Editing a nanobody against a Toprim domain-containing protein

The target is a Toprim domain-containing protein, or possibly one domain of it, from Candidatus Pacearchaeota: MNEKLLKEMDNAKGYLIIVEGKKDKWALEQLGFRNIFVIHETGKSLGEKIEQIQQICSKKDKACILTDFDKKGKQMYLLLKSKLNESGVRMYNTLRNSLLKERISHIEGLYKYMEKQEEKNETRRNNS

The starting nanobody, numbered sequentially rather than by an antibody scheme, is: QVQLQESGGGSVQAGGSLKLSCAASGRTFSIIAMGWFRQAPGQDREFVATIRYGGKTYYADSVKGRFTISRDNAKNTGYLQMNSLKPEDTAVYYCAASRRLLLRRVSDADYWGQGTQVTVSS

Backbone model:
Amino acid sequence: MNEKLLKEMDNAKGYLIIVEGKKDKWALEQLGFRNIFVIHETGKSLGEKIEQIQQICSKKDKACILTDFDKKGKQMYLLLKSKLNESGVRMYNTLRNSLLKERISHIEGLYKYMEKQEEKNETRRNNS
Amino acid sequence: QVQLQESGGGSVQAGGSLKLSCAASGRTFSIIAMGWFRQAPGQDREFVATIRYGGKTYYADSVKGRFTISRDNAKNTGYLQMNSLKPEDTAVYYCAASRRLLLRRVSDADYWGQGTQVTVSS
Repeated sequence: MNEKLLKEMDNAKGYLIIVEGKKDKWALEQLGFRNIFVIHETGKSLGEKIEQIQQICSKKDKACILTDFDKKGKQMYLLLKSKLNESGVRMYNTLRNSLLKERISHIEGLYKYMEKQEEKNETRRNNS
Repeated sequence: QVQLQESGGGSVQAGGSLKLSCAASGRTFSIIAMGWFRQAPGQDREFVATIRYGGKTYYADSVKGRFTISRDNAKNTGYLQMNSLKPEDTAVYYCAASRRLLLRRVSDADYWGQGTQVTVSS
């Protein structure tokens, strides 16, 4: 198992995690993330959502933006980063950068990706 | 770090039931999998059951249908309901936890409880 990635995930669990949709939230919850804000939830404007994030983070938390790594997800990341920076929200980027290096394209698939990686590591330990 | 404390062990007649609890404290947000292992005298510690944060469960074949693992994530507590107990279930039961999804082998566990004795008399 990638010990660096595990440490970065543990660090991020103390922060507000921002995702696109409910399937992303579900995937992260399986990995023990508990403080998750879903951008595409109905009933509020983007401006209202930025204000909610600002109030959460102005107390003690940083924000970790985990939108998908496709073209649309990267555009959402840049928009959110810009708006949150304007609002004074501090960012934790380390986990997002490490997930990009692992060539993960969609956050909703992260749980199955991690499950597969851990199964590969178990097989290697059994054979060595 | 993380501390695990088991409770609920004891003695029971064959066919009886017991419910074990495992309270986690400390940096509990790092725990993804919780589980139970057991060790009878003179035997290796063996896997019993595991449950992930999201509720997915796995059981050893010897306990399927008789034991049910559950967890209350708000309380950071895991449970093992043991029904239809047999003398061969007699062992020290250990709570285990992992920062990873897999918790099926002793080497998968990052944290251990001190164990609680379960004795099933015939």

Nothing was measured in a lab, so the structures and outcomes below are all computed predictions.

1. What does Y53R, in the nanobody's CDR2, do to the starting design? Computed binding is essentially unchanged. Y53 rests against the target's E29, G32 and R34 and hydrogen-bonds to R34, whereas the arginine lies along Q30 and G32. Hydrogen bonds from the nanobody's R52 and N76 also go, as does the R99 salt bridge, while its F29 gains contact with target R34. The tyrosine appears replaceable, but the starting design remains the current lead.

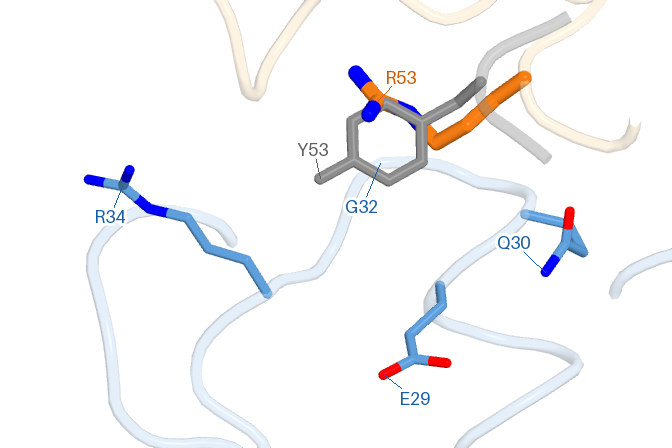
Y53R near target E29, Q30, G32 and R34, with the old side chain in gray, the new one in orange and target residues in blue. Throughout, dashed lines are the polar contacts of just the one model drawn; the text goes by what most predictions agree on, which may be fewer bonds.

2. How does R99K, which keeps a positive charge in CDR3, compare? The calculation has no real preference. R99 forms a salt bridge with target E3, while the shorter lysine only grazes D10, and the nanobody's S30 picks up a hydrogen bond to D10. Either the bridge is worth little or the new bond makes up for it. The edit is not kept.

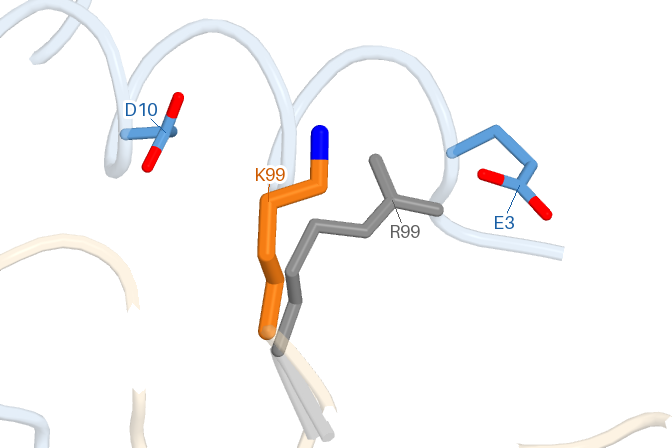
R99K beside target E3 and D10.

3. What follows from L101E, also in CDR3? Computed binding goes down. L101 nestles among the target's L31, Y111, M114, E115 and E118, and its backbone hydrogen-bonds to E118. With glutamate, the model cannot place the nanobody reliably. A likely reason is that a negative charge suits neither the hydrophobic part of this patch nor the glutamates bordering it. Leucine stays.

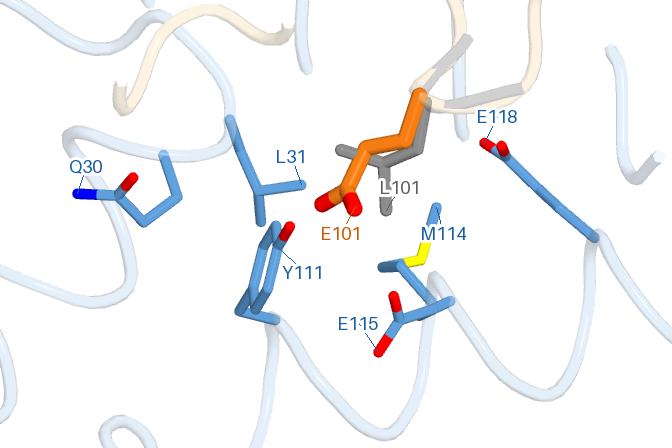
L101E, laid onto the earlier pose, among target L31, Y111, M114, E115 and E118.

4. What is the effect of F29S in CDR1? It is favored by the calculation. F29 leans on the target's K13, and serine keeps that contact while adding a hydrogen bond through its own backbone. The smaller side chain may let the loop settle closer to this polar part of the target. This design becomes the current lead.

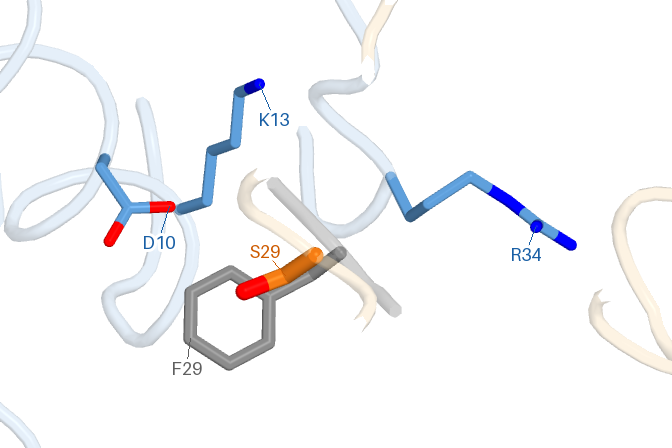
F29S near target D10, K13 and R34.

5. How does the current lead respond to K56V in CDR2? Computed binding falls. K56 makes a salt bridge with E115 on a glutamate-rich target helix, and the valine design yields no dependable pose. Valine is short and uncharged, so the lost ion pair is a plausible cause. Lysine is retained.

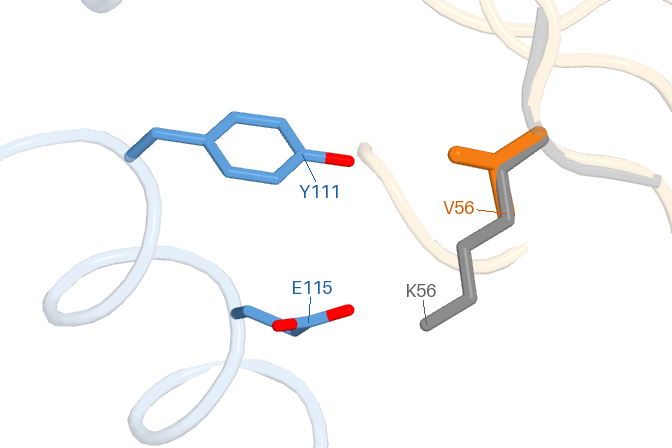
K56V, laid onto the earlier pose, near target Y111 and E115.

6. What happens with I32V + L102T, in CDR1 and CDR3 respectively? Computed binding goes up. In the current lead, I32 only brushes the target's K13 and L31, whereas valine sits properly against L31. L102 lies against target E118 and E122, with a backbone hydrogen bond to E118. Threonine keeps that bond and trades the packing for a side-chain hydrogen bond to E118, a natural role for a hydroxyl. The nanobody's S30 also bonds to target D10. Neither edit is tested alone, so the gain belongs to the pair, and both are carried forward.

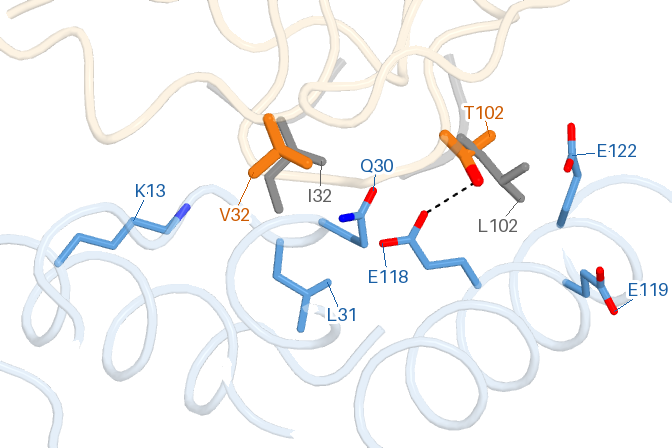
I32V + L102T with target K13, L31, E118 and E122.

7. Where does Y53W leave the design? It is disfavored by the calculation. Tryptophan still touches the target's G32 and R34 loop, but exchanges the tyrosine's hydrogen bond to R34 for one to the backbone of E29. In CDR1, R27 and S30 lose their contacts with target D10, and S29 loses its bond to K13. The larger ring may nudge that neighboring loop out of place. The current lead stands.

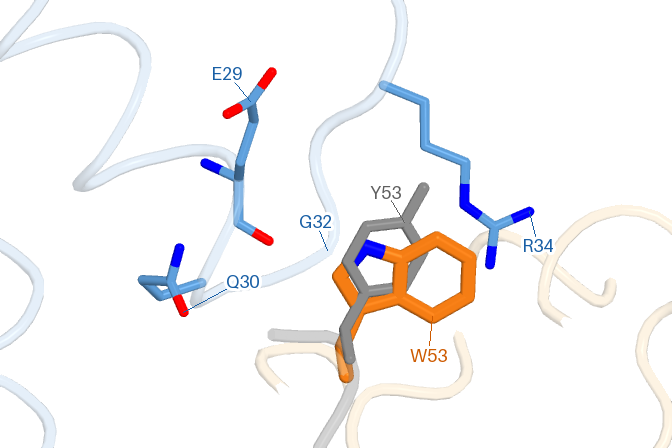
Y53W against target E29, Q30, G32 and R34.

8. What does an aromatic ring do in K56F? Computed binding drops sharply. The salt bridge to target E115 is no longer possible, and no trustworthy pose emerges. Since valine is also disfavored, hydrophobic side chains, small or large, seem poor substitutes for a positive charge here. The edit is dropped.

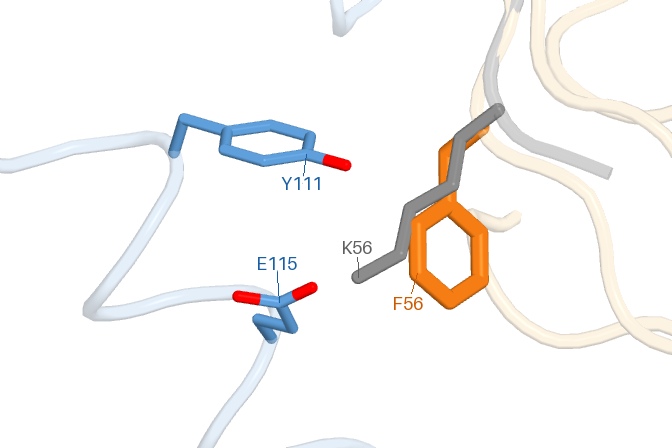
K56F near target Y111 and E115.

9. How does Y53P fare? The calculation favors it. Proline gives up the tyrosine's contacts with target E29 and R34 and tucks against Q30 and G32. The backbone of framework residue N73 gains a hydrogen bond to R34, while S29 loses its bond to K13. Arginine touches the same target residues without benefit, so proline's advantage may come from its compactness or from stiffening CDR2. This is the new current lead.

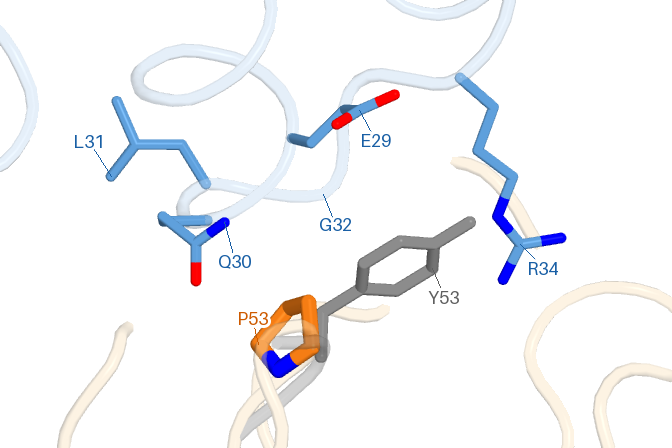
Y53P beside target E29, Q30, G32 and R34.

10. What comes of giving the next CDR2 position a side chain with G54Q? Computed binding goes down steeply. Glycine hardly reaches the target's Q30. Glutamine packs against Q30 and Y111, bonding to Q30 through its backbone and to Y111 through its side chain. These contacts look useful and do not explain the loss. The edit is discarded.

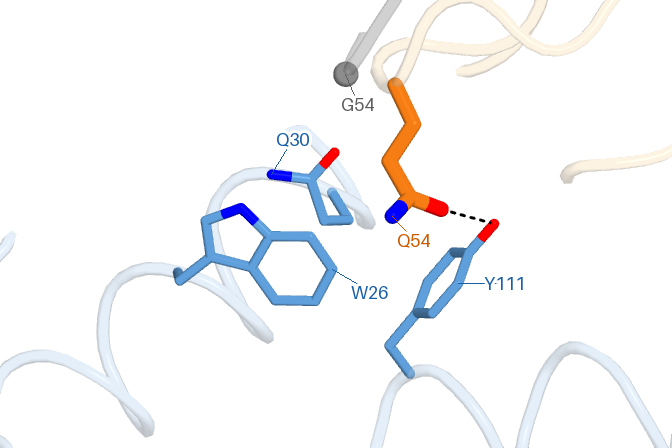
G54Q near target W26, Q30 and Y111.

11. And what of G54R at the same position? Computed binding rises. Arginine also packs against target Q30 and Y111, but its side chain bonds to Q30 and its backbone to Y111. The pose shifts, bringing the nanobody's R52 against E115 and P53 against Y111. In exchange, S29 leaves target K13, and R27 gives up its salt bridge with D10 and ends up near the like-charged R34. Given the glutamine result, filling the space is not enough, and arginine's reach or charge probably supports the new arrangement. The design takes over as the current lead.

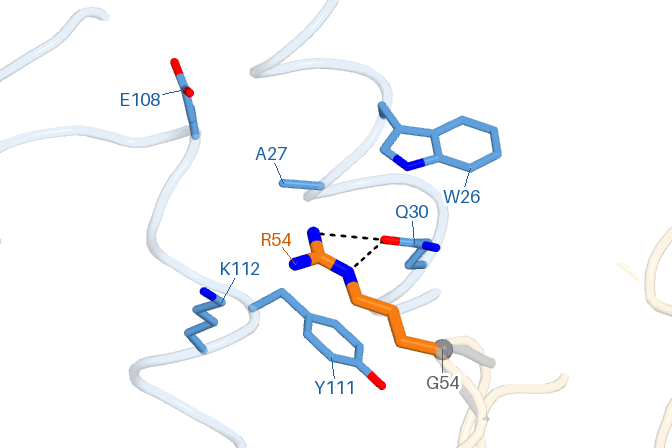
G54R, with the old binder laid onto the new pose, near target W26, Q30, E108 and Y111.

12. What does a neutral, polar side chain do in K56N? It is strongly disfavored by the calculation. In the current lead, K56 pairs with target E119, while asparagine finds no lasting partner. The nanobody shifts, losing the packing of R52 on E115 and P53 on Y111, and its R27 returns to D10. All the replacements tried at position 56 remove the charge and lower computed binding, which suggests that a long, positive side chain is needed. K56 stays.

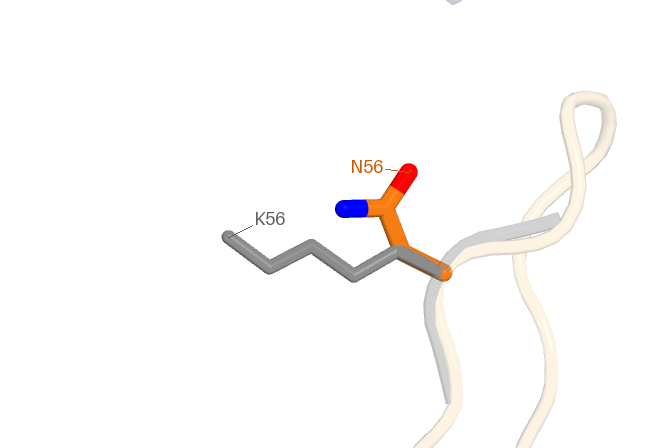
K56N, with the old binder laid onto the new pose and no target residue near enough to be drawn.

13. What is the result of R100V in CDR3? Computed binding falls a long way. R100 lies on the target's first helix, pairing with E3 and D10 and resting against L6. Valine can offer hydrophobic contact but neither the reach nor the charge, and the model finds no convincing placement. The arginine appears to be an anchor and is kept.

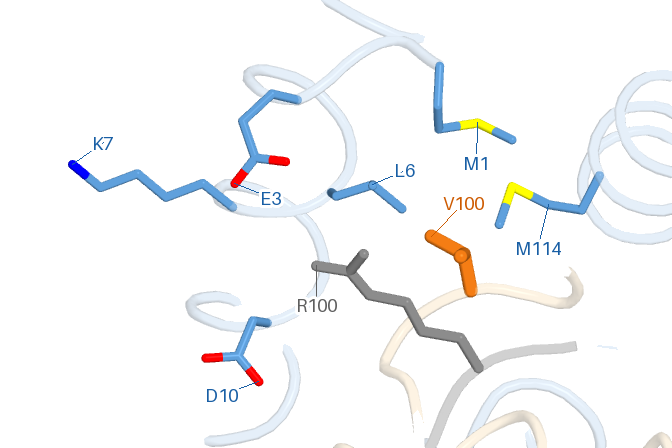
R100V near target E3, L6 and D10.

14. How does D108N, which swaps an acid for its amide in CDR3, turn out? The calculation disfavors it heavily. D108 forms a salt bridge with target R125, whereas asparagine hydrogen-bonds to E122 instead. The pose moves, with the nanobody's R27 returning to D10 and its R52 and P53 losing their packing on E115 and Y111. A similar shape apparently cannot stand in for the negative charge. The current lead is unchanged.

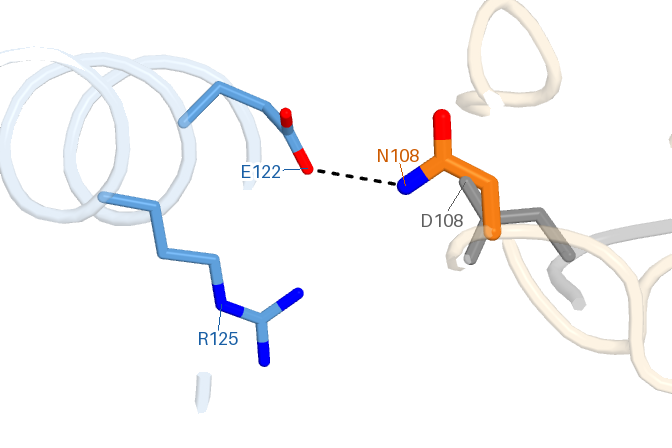
D108N beside target E122 and R125.

15. What does R105I, nearby in CDR3, bring? Computed binding goes down by a wide margin. Despite their like charges, R105 lies along the target's R125, hydrogen-bonding to its backbone and to N126. Isoleucine holds no steady contact, and the pose shifts much as it does with D108N. The arginine's length and hydrogen bonds seem to outweigh any repulsion, so it remains.

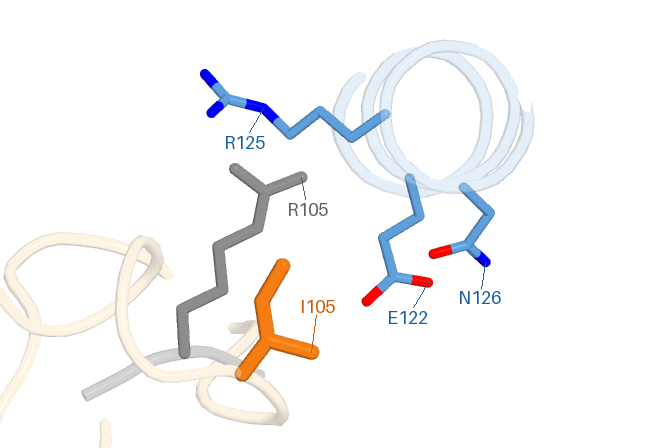
R105I near target E122, R125 and N126.

16. What if the aspartate is trimmed back with D108A? This is disfavored by the calculation, though less severely than asparagine. Alanine loses the salt bridge to target R125 and makes no stable contact of its own. As the pose shifts, the nanobody's P53 leaves Y111 and its R54 loses the bond to Q30. Both edits at position 108 point to the value of the acid, although the contacts do not explain why alanine costs less. D108 is retained.

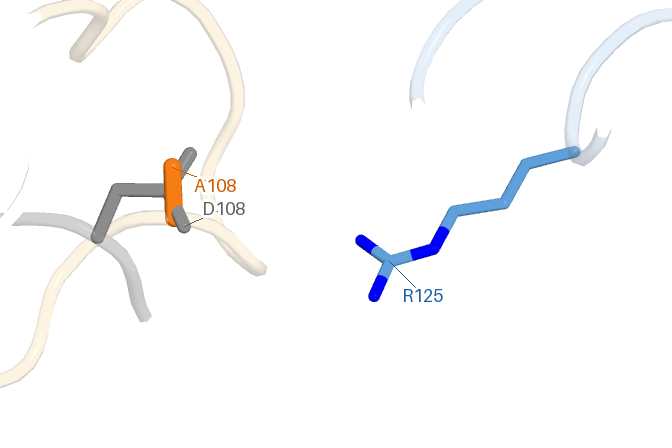
D108A near target R125.

17. What does reversing a CDR2 charge with R54E do? Computed binding drops steeply. Glutamate still touches target Q30 and Y111, but adopts glutamine's pattern, with its backbone bonded to Q30 and its side chain to Y111. The pose shifts, R52 and P53 lose their packing on E115 and Y111, and CDR1 regains bonds to D10 and K13. A negative charge may be unwelcome near the acidic helix, but neutral glutamine also fares badly, so repulsion is unlikely to be the whole story. The edit is not kept.

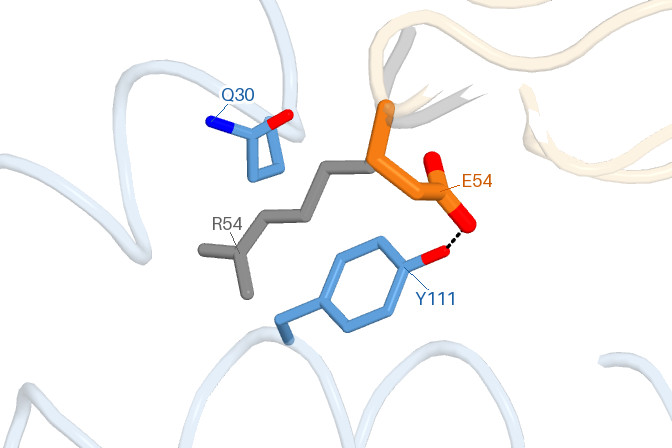
R54E, with the old binder laid onto the new pose, beside target Q30 and Y111.

18. How does R54P compare with the current lead? The calculation disfavors it. Proline touches target W26 in place of Q30 and Y111, and cannot supply arginine's hydrogen bonds. In the shifted pose, the nanobody's P53 loses Y111 and its K56 loses the salt bridge to E119. This again suggests that arginine helps hold CDR2 in position, and the current lead stands.

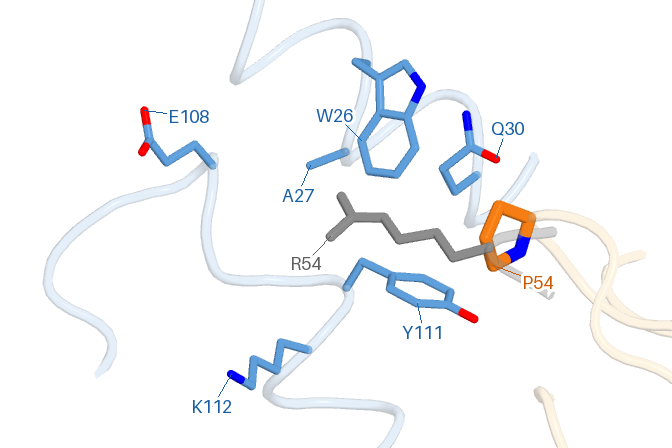
R54P near target W26, Q30 and Y111.

The best design overall is design 11, which carries F29S + I32V + Y53P + G54R + L102T. Its computed binding is far above that of the starting nanobody, and its interface is predicted with confidence. Its sequence is: QVQLQESGGGSVQAGGSLKLSCAASGRTSSIVAMGWFRQAPGQDREFVATIRPRGKTYYADSVKGRFTISRDNAKNTGYLQMNSLKPEDTAVYYCAASRRLTLRRVSDADYWGQGTQVTVSS

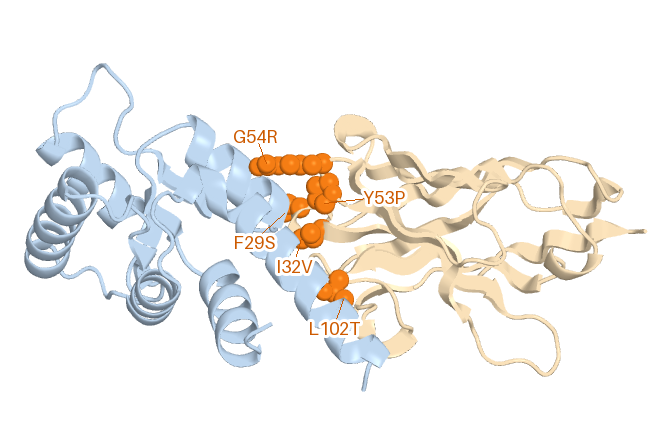
The final complex, with the target in pale blue, the nanobody in pale orange and the side chains that differ from the start as orange spheres.

Against this target, the predictions favor a hydrophobic contact surrounded by well-placed charges. The nanobody's L101 covers the patch around target L31, Y111 and M114, with V32 also on L31. Long, positive side chains meet the acidic helices: R100 pairs with E3 and D10, K56 with E119, and R52, which is never edited, with E115 and E119. Near the target's C-terminus, the preference is for an acid at position 108 to pair with R125, and for R105 to bond with N126 and the R125 backbone.

In CDR2, the predictions favor a compact proline at 53 and arginine at 54, both against target Q30 and Y111. They also favor serine at 29, which ends up bonded to target R34, and V32 together with T102, although T102 keeps no clear contact in the final pose. Position 99 tolerates lysine in the starting design. The edits to avoid are an acid at 101, tryptophan at 53, glutamine, glutamate or proline at 54, and removal of the charge at 56, 100, 105 or 108.